# Side-chain changes in a minibinder against an archaeal YCII-related protein

The starting design was a helical minibinder of 85 residues that had no reliably predicted position on its target, a YCII-related domain-containing protein from Archaea. All structures and binding outcomes described here were computed, not measured.

Target sequence: MVKKLYFFCIIKPYRQDFITNPNIEENKIMSDHFNYLKGLLKQKKLYLAGPTLIPEDPTGIIILEAETEEEATKLLNEDPSIKSGMQKIVEFRPIRLSLTRNS

Starting design: SNMPPEKRRELERILREMRKIIEEYERDGRKDPKLRKILKKKMRKYYRKALKIIKENNVKPSEELLRLLRRFFALLYEAIYAENQ

Each variant was built on the running best, initially the starting design, and compared with it.

## R to W at position 44

Predicted binding by the variant with R to W at position 44 trailed that of the running best. A flexible cation in the binder's second helix became a bulky aromatic, but without a dependable pose for either form, contacts could not explain the loss.

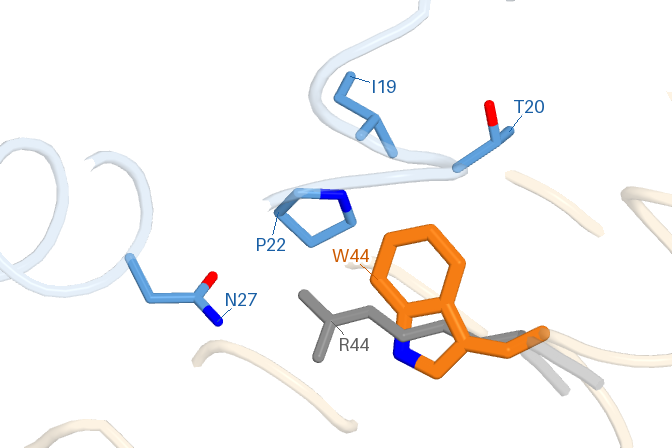
R to W at position 44, with the old side chain gray, the new one orange and target I19, T20, P22 and N27 blue. Only one of the repeated predictions is pictured each time, with dashes for its possible hydrogen bonds; the text goes by what most predictions agree on, which may be fewer bonds.

## Y to R at position 81

The change of Y to R at position 81 was computed to destabilize binding. It exchanged a ring in the third helix for a positive charge, and the binder's placement stayed uncertain.

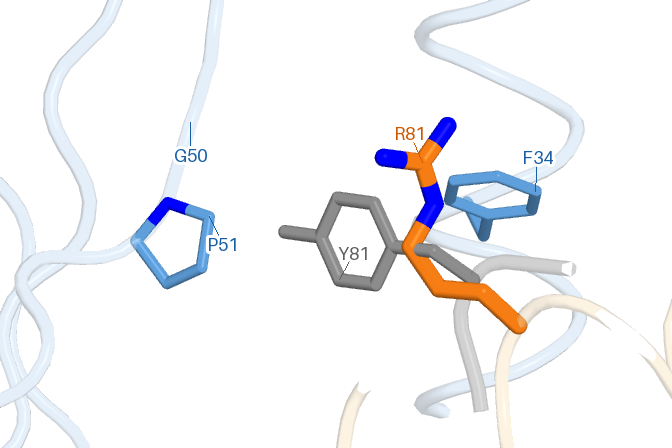
Y to R at position 81, with target F34, G50 and P51.

## Y to M at position 77

Versus the running best, the variant with Y to M at position 77 was predicted to bind about equally well. A flexible, nonpolar side chain at this third-helix site did not settle the pose and was not kept.

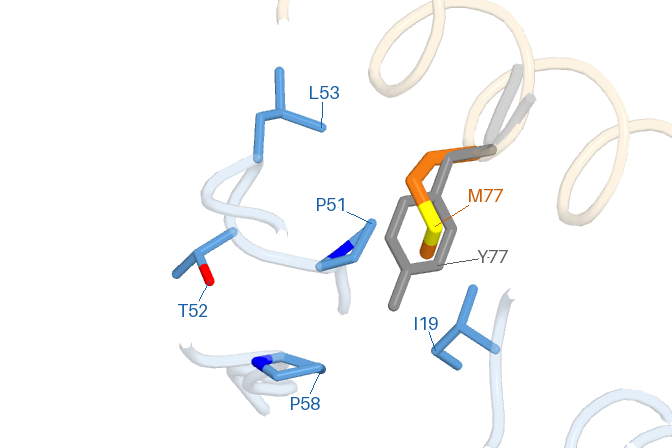
Y to M at position 77, with target I19, P51 and L53.

## A to R at position 74 and I to A at position 80

Changing A to R at position 74 and I to A at position 80 loosened the modelled grip. Both changes made the third helix less hydrophobic, but their effects could not be separated and no reliable pose emerged.

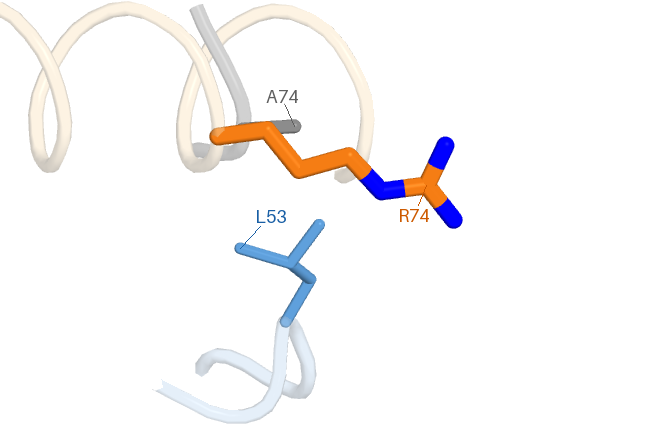
A to R at position 74, with target L53.

## N to D at position 84

With N to D at position 84, affinity was expected to decrease. A neutral amide late in the third helix became a charged group unable to donate hydrogen bonds, though its partners could not be assigned.

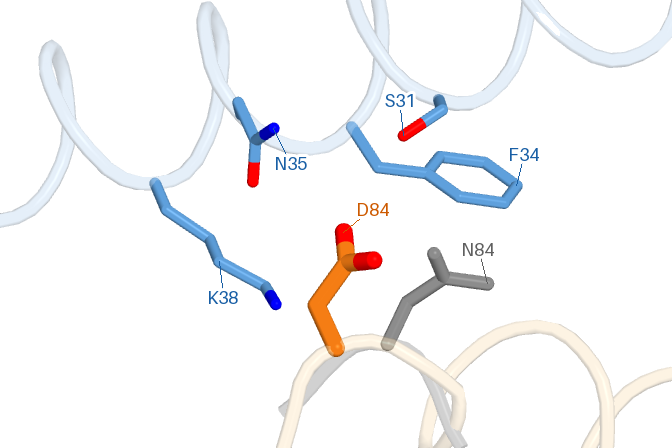
N to D at position 84, with target S31, F34, N35 and K38.

## F to Q at position 73

F to Q at position 73 amounted to a neutral change for predicted binding. Neither the ring nor the polar amide gave the third helix a definite placement, and F73 stayed.

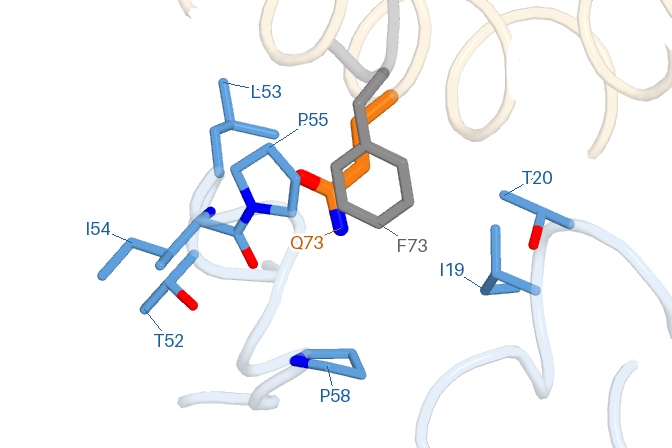
F to Q at position 73, with target I19, T20, L53 and P55.

## Q to E at position 85

Computed binding with Q to E at position 85 resembled that of the running best. The added negative charge at the binder's tip left the pose unresolved and was not adopted.

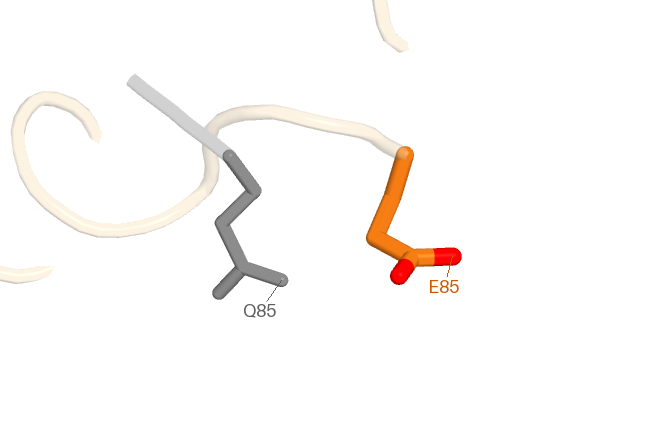
Q to E at position 85, with the old binder laid onto the new pose and no target residue near enough to draw.

## Y to G at position 47 and L to H at position 76

Together, Y to G at position 47 and L to H at position 76 were predicted to destabilize binding. Glycine tends to weaken helices and histidine is more polar than leucine, but there were no trustworthy contacts to support either explanation.

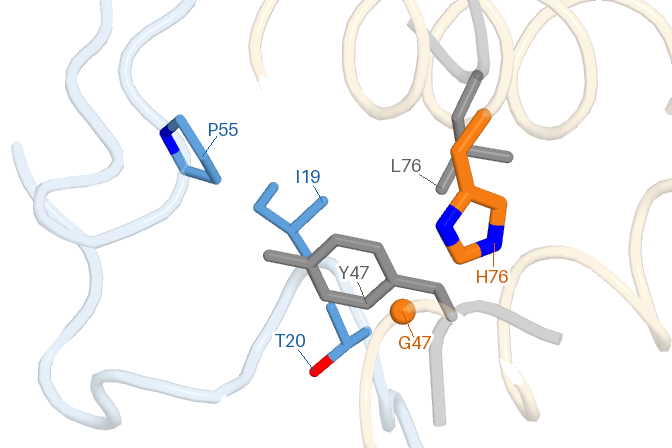
Y to G at position 47 and L to H at position 76, with target I19, T20 and P55.

## Y to T at position 77

Against the running best, Y to T at position 77 gave about equal modelled binding. The small, branched threonine left the placement as uncertain as methionine had, and the starting design remained the running best.

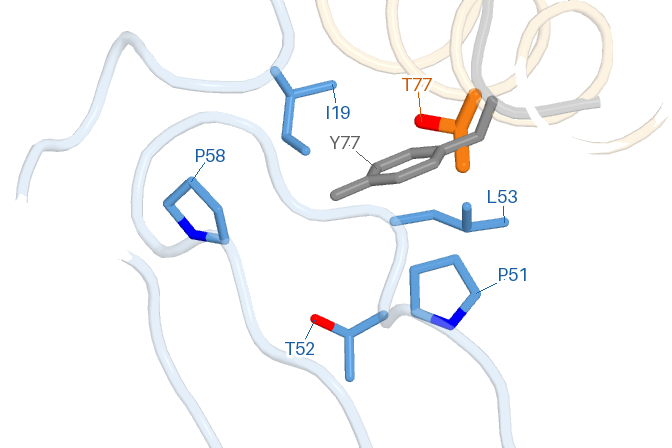
Y to T at position 77, with target I19, P51 and L53.

## F to Y at position 73

Altering the binder by F to Y at position 73 greatly tightened its predicted grip. The complex now had a well-defined pose, with binder Y73 lying against target I19 and T20 in a helix and L53, I54 and P55 in a loop.

The only addition was a hydroxyl. It may have suited a site where nonpolar side chains mix with polar groups, although no hydrogen bond was identified for it. This variant became the running best.

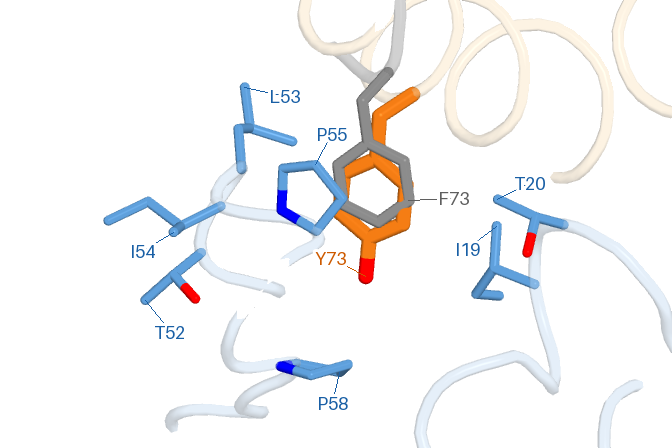
F to Y at position 73, with target I19, T20, L53, I54 and P55.

## Y to L at position 73

With Y to L at position 73, affinity was expected to fall. Leucine reached only target L53, apparently too short to span the site as tyrosine did. Elsewhere, binder R70 lost its salt bridge to target E56, while binder R48 gained a hydrogen bond to the backbone of target T20. Y73 was retained.

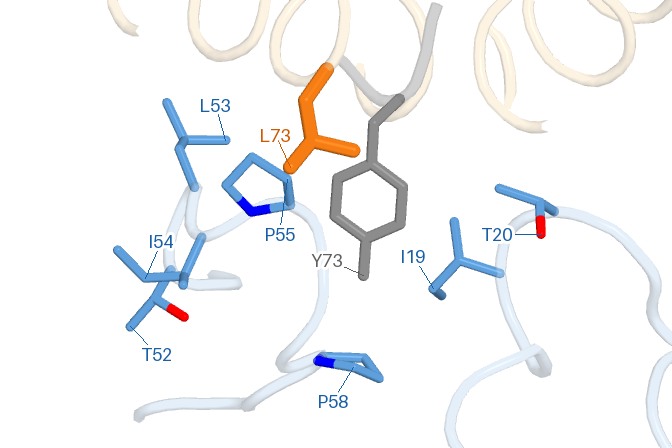
Y to L at position 73, with target I19, T20, L53, I54 and P55.

## L to Q at position 66 and L to I at position 76

L to Q at position 66 with L to I at position 76 was a neutral pairing for computed binding. Binder L66 had only grazed target E56, and Q66 made no lasting contact. I76 sat more loosely on target I19 and T20 than leucine had, and binder I80 lost target I19. These contacts seemed dispensable, but neither change was kept.

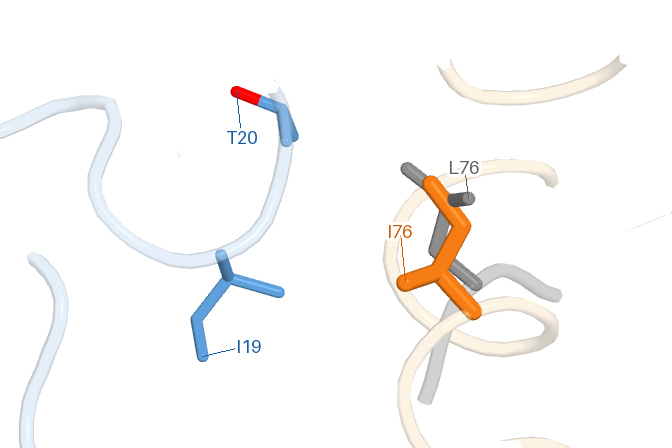
L to I at position 76, with target I19 and T20.

## Y to L at position 47, R to N at position 48 and I to D at position 80

Predicted binding with Y to L at position 47, R to N at position 48 and I to D at position 80 fell far behind that of the running best. The defined pose was lost. Previously, binder Y47 had rested on target T20, R48 had brushed target N21, and I80 had covered target I19 and F34. A carboxylate facing that hydrophobic pair was a plausible cause, though it was not tested alone.

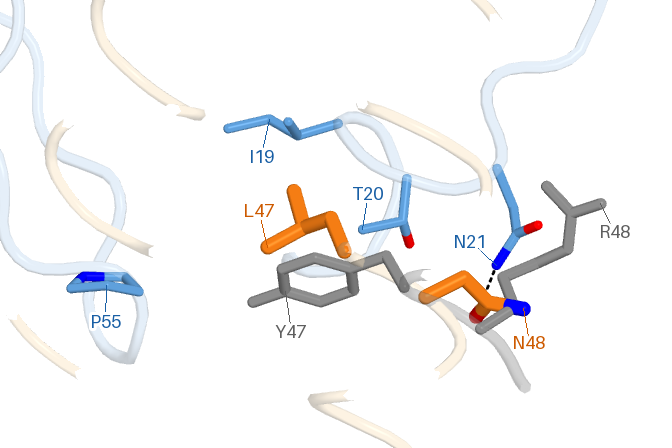
Y to L at position 47 and R to N at position 48, with target I19, T20, N21 and P55.

## R to Q at position 44, Y to L at position 47 and L to R at position 66

The combination of R to Q at position 44, Y to L at position 47 and L to R at position 66 was computed to stabilize binding. Like the arginine, binder Q44 hydrogen-bonded to the backbone of target I19 and touched T20, but it did not reach P22. L47 kept target T20 and added P55, while R66 had no stable partner.

Binder R48 also gained a hydrogen bond to the backbone of target T20, and binder L51 met target P55. Closer seating of the second helix may have outweighed the losses, which included the salt bridge from binder R70 to target E56. All three changes were carried forward.

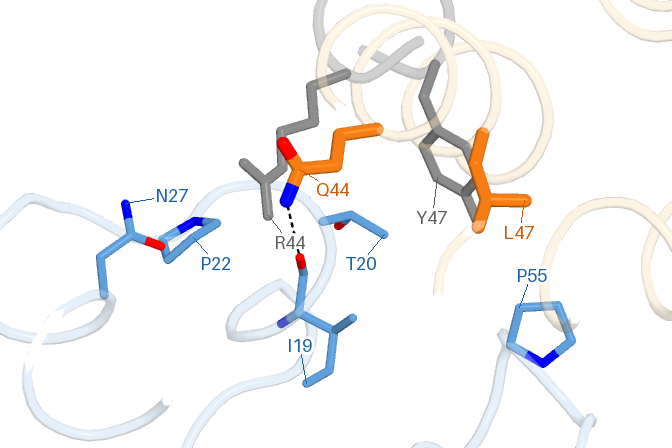
R to Q at position 44 and Y to L at position 47, with target I19, T20, P22 and P55.

## R to Q at position 48 and Y to V at position 81

Versus the running best, the variant with R to Q at position 48 and Y to V at position 81 was predicted to bind worse. The shorter Q48 lost the hydrogen bond to the backbone of target T20 and only skimmed that region. V81 still touched target F34, but binder N84 no longer did. Either change could have contributed.

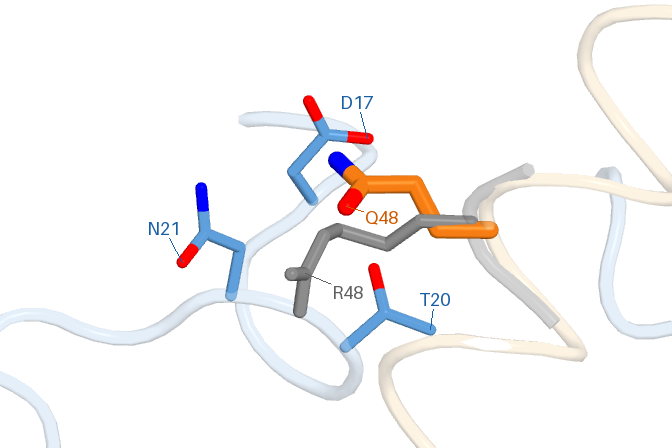
R to Q at position 48, with target D17, T20 and N21.

## R to Q at position 70 and Y to L at position 77

Changing R to Q at position 70 and Y to L at position 77 tightened the modelled grip. Binder Q70 preserved the contact with target L53, and L77 kept target P51 while giving up I19. Binder Y81 also left target F34, so the contacts did not explain the gain. Smaller, uncharged side chains may have fitted this nonpolar stretch of loop more easily. Both changes entered the running best.

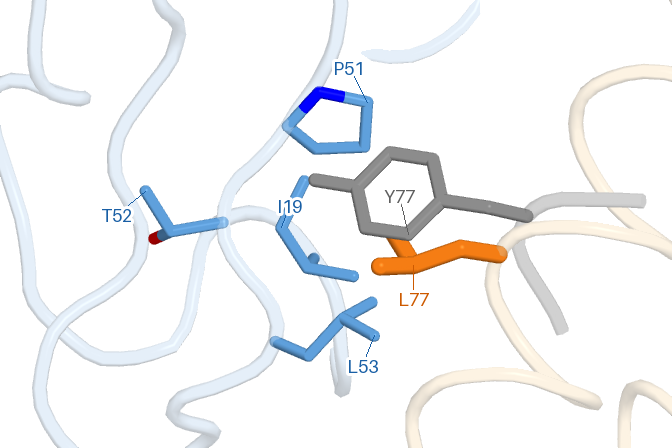
Y to L at position 77, with target I19, P51, T52 and L53.

## Q to R at position 44, S to D at position 62 and L to F at position 76

With Q to R at position 44, S to D at position 62 and L to F at position 76, affinity was expected to decrease. Binder R44 regained target P22, F76 pressed more closely on target I19, and loop position 62 still had no steady partner. Binder Y81 gained target F34 and P51, whereas N84 lost its packing against target S31. Added contact thus did not ensure a better design.

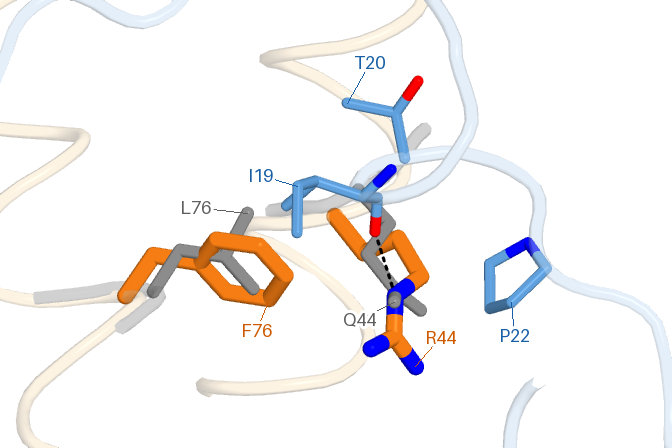
Q to R at position 44 and L to F at position 76, with target I19, T20 and P22.

## Q to R at position 44 and L to M at position 77

Q to R at position 44 with L to M at position 77 was a downgrade to predicted binding. Binder R44 again added target P22, and M77 touched target P51 as leucine had, so no lost contact accounted for the result. Both new side chains were more flexible and may have cost more to immobilize.

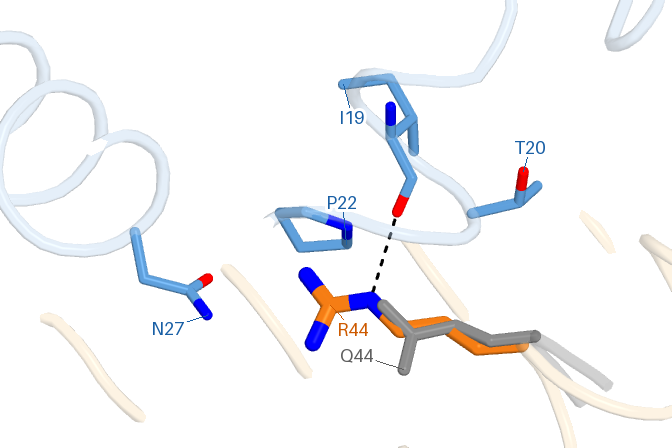
Q to R at position 44, with target I19, T20, P22 and N27.

## The final design and the target's preferences

The best design overall carried Q44, L47, R66, Q70, Y73 and L77. It ranked far above the start in predicted binding, and its interface was modelled with confidence.

Final design: SNMPPEKRRELERILREMRKIIEEYERDGRKDPKLRKILKKKMQKYLRKALKIIKENNVKPSEELRRLLQRFYALLLEAIYAENQ

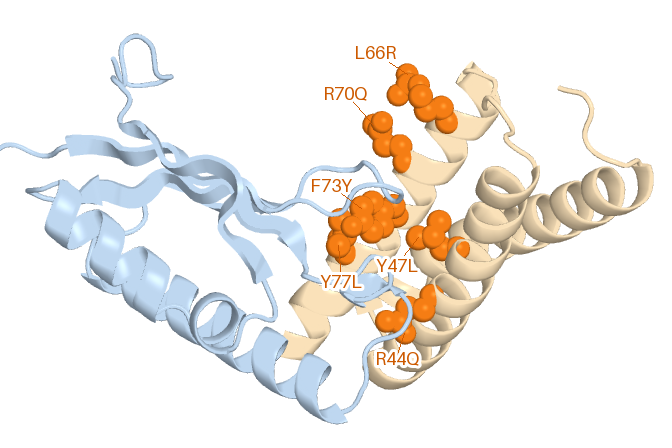
The whole final complex, with the target pale blue, the binder pale orange and side chains that differ from the start as orange spheres.

Above all, the predictions favored tyrosine at binder position 73, against target L53, I54 and P55. It was the only improvement isolated as a single change, and phenylalanine, glutamine and leucine did not match it. Along the same helix, the favored design set compact, uncharged side chains on nonpolar surfaces: Q70 and A74 on target L53, L77 on target P51, and I80 on target F34. The neutral amide N84 hydrogen-bonded to target S31 and, through its backbone, to target K38.

On the second helix, the predictions favored hydrogen-bond donors, Q44 and R48, facing the backbone of target I19 and T20, with aliphatic L47 and L51 against target P55. They disfavored tryptophan at 44, arginine at 81 and aspartate at 84, each tested alone on the starting design. Combined changes argued more tentatively against arginine at 44 or 74, a shorter side chain at 48, and a small or charged residue at 80.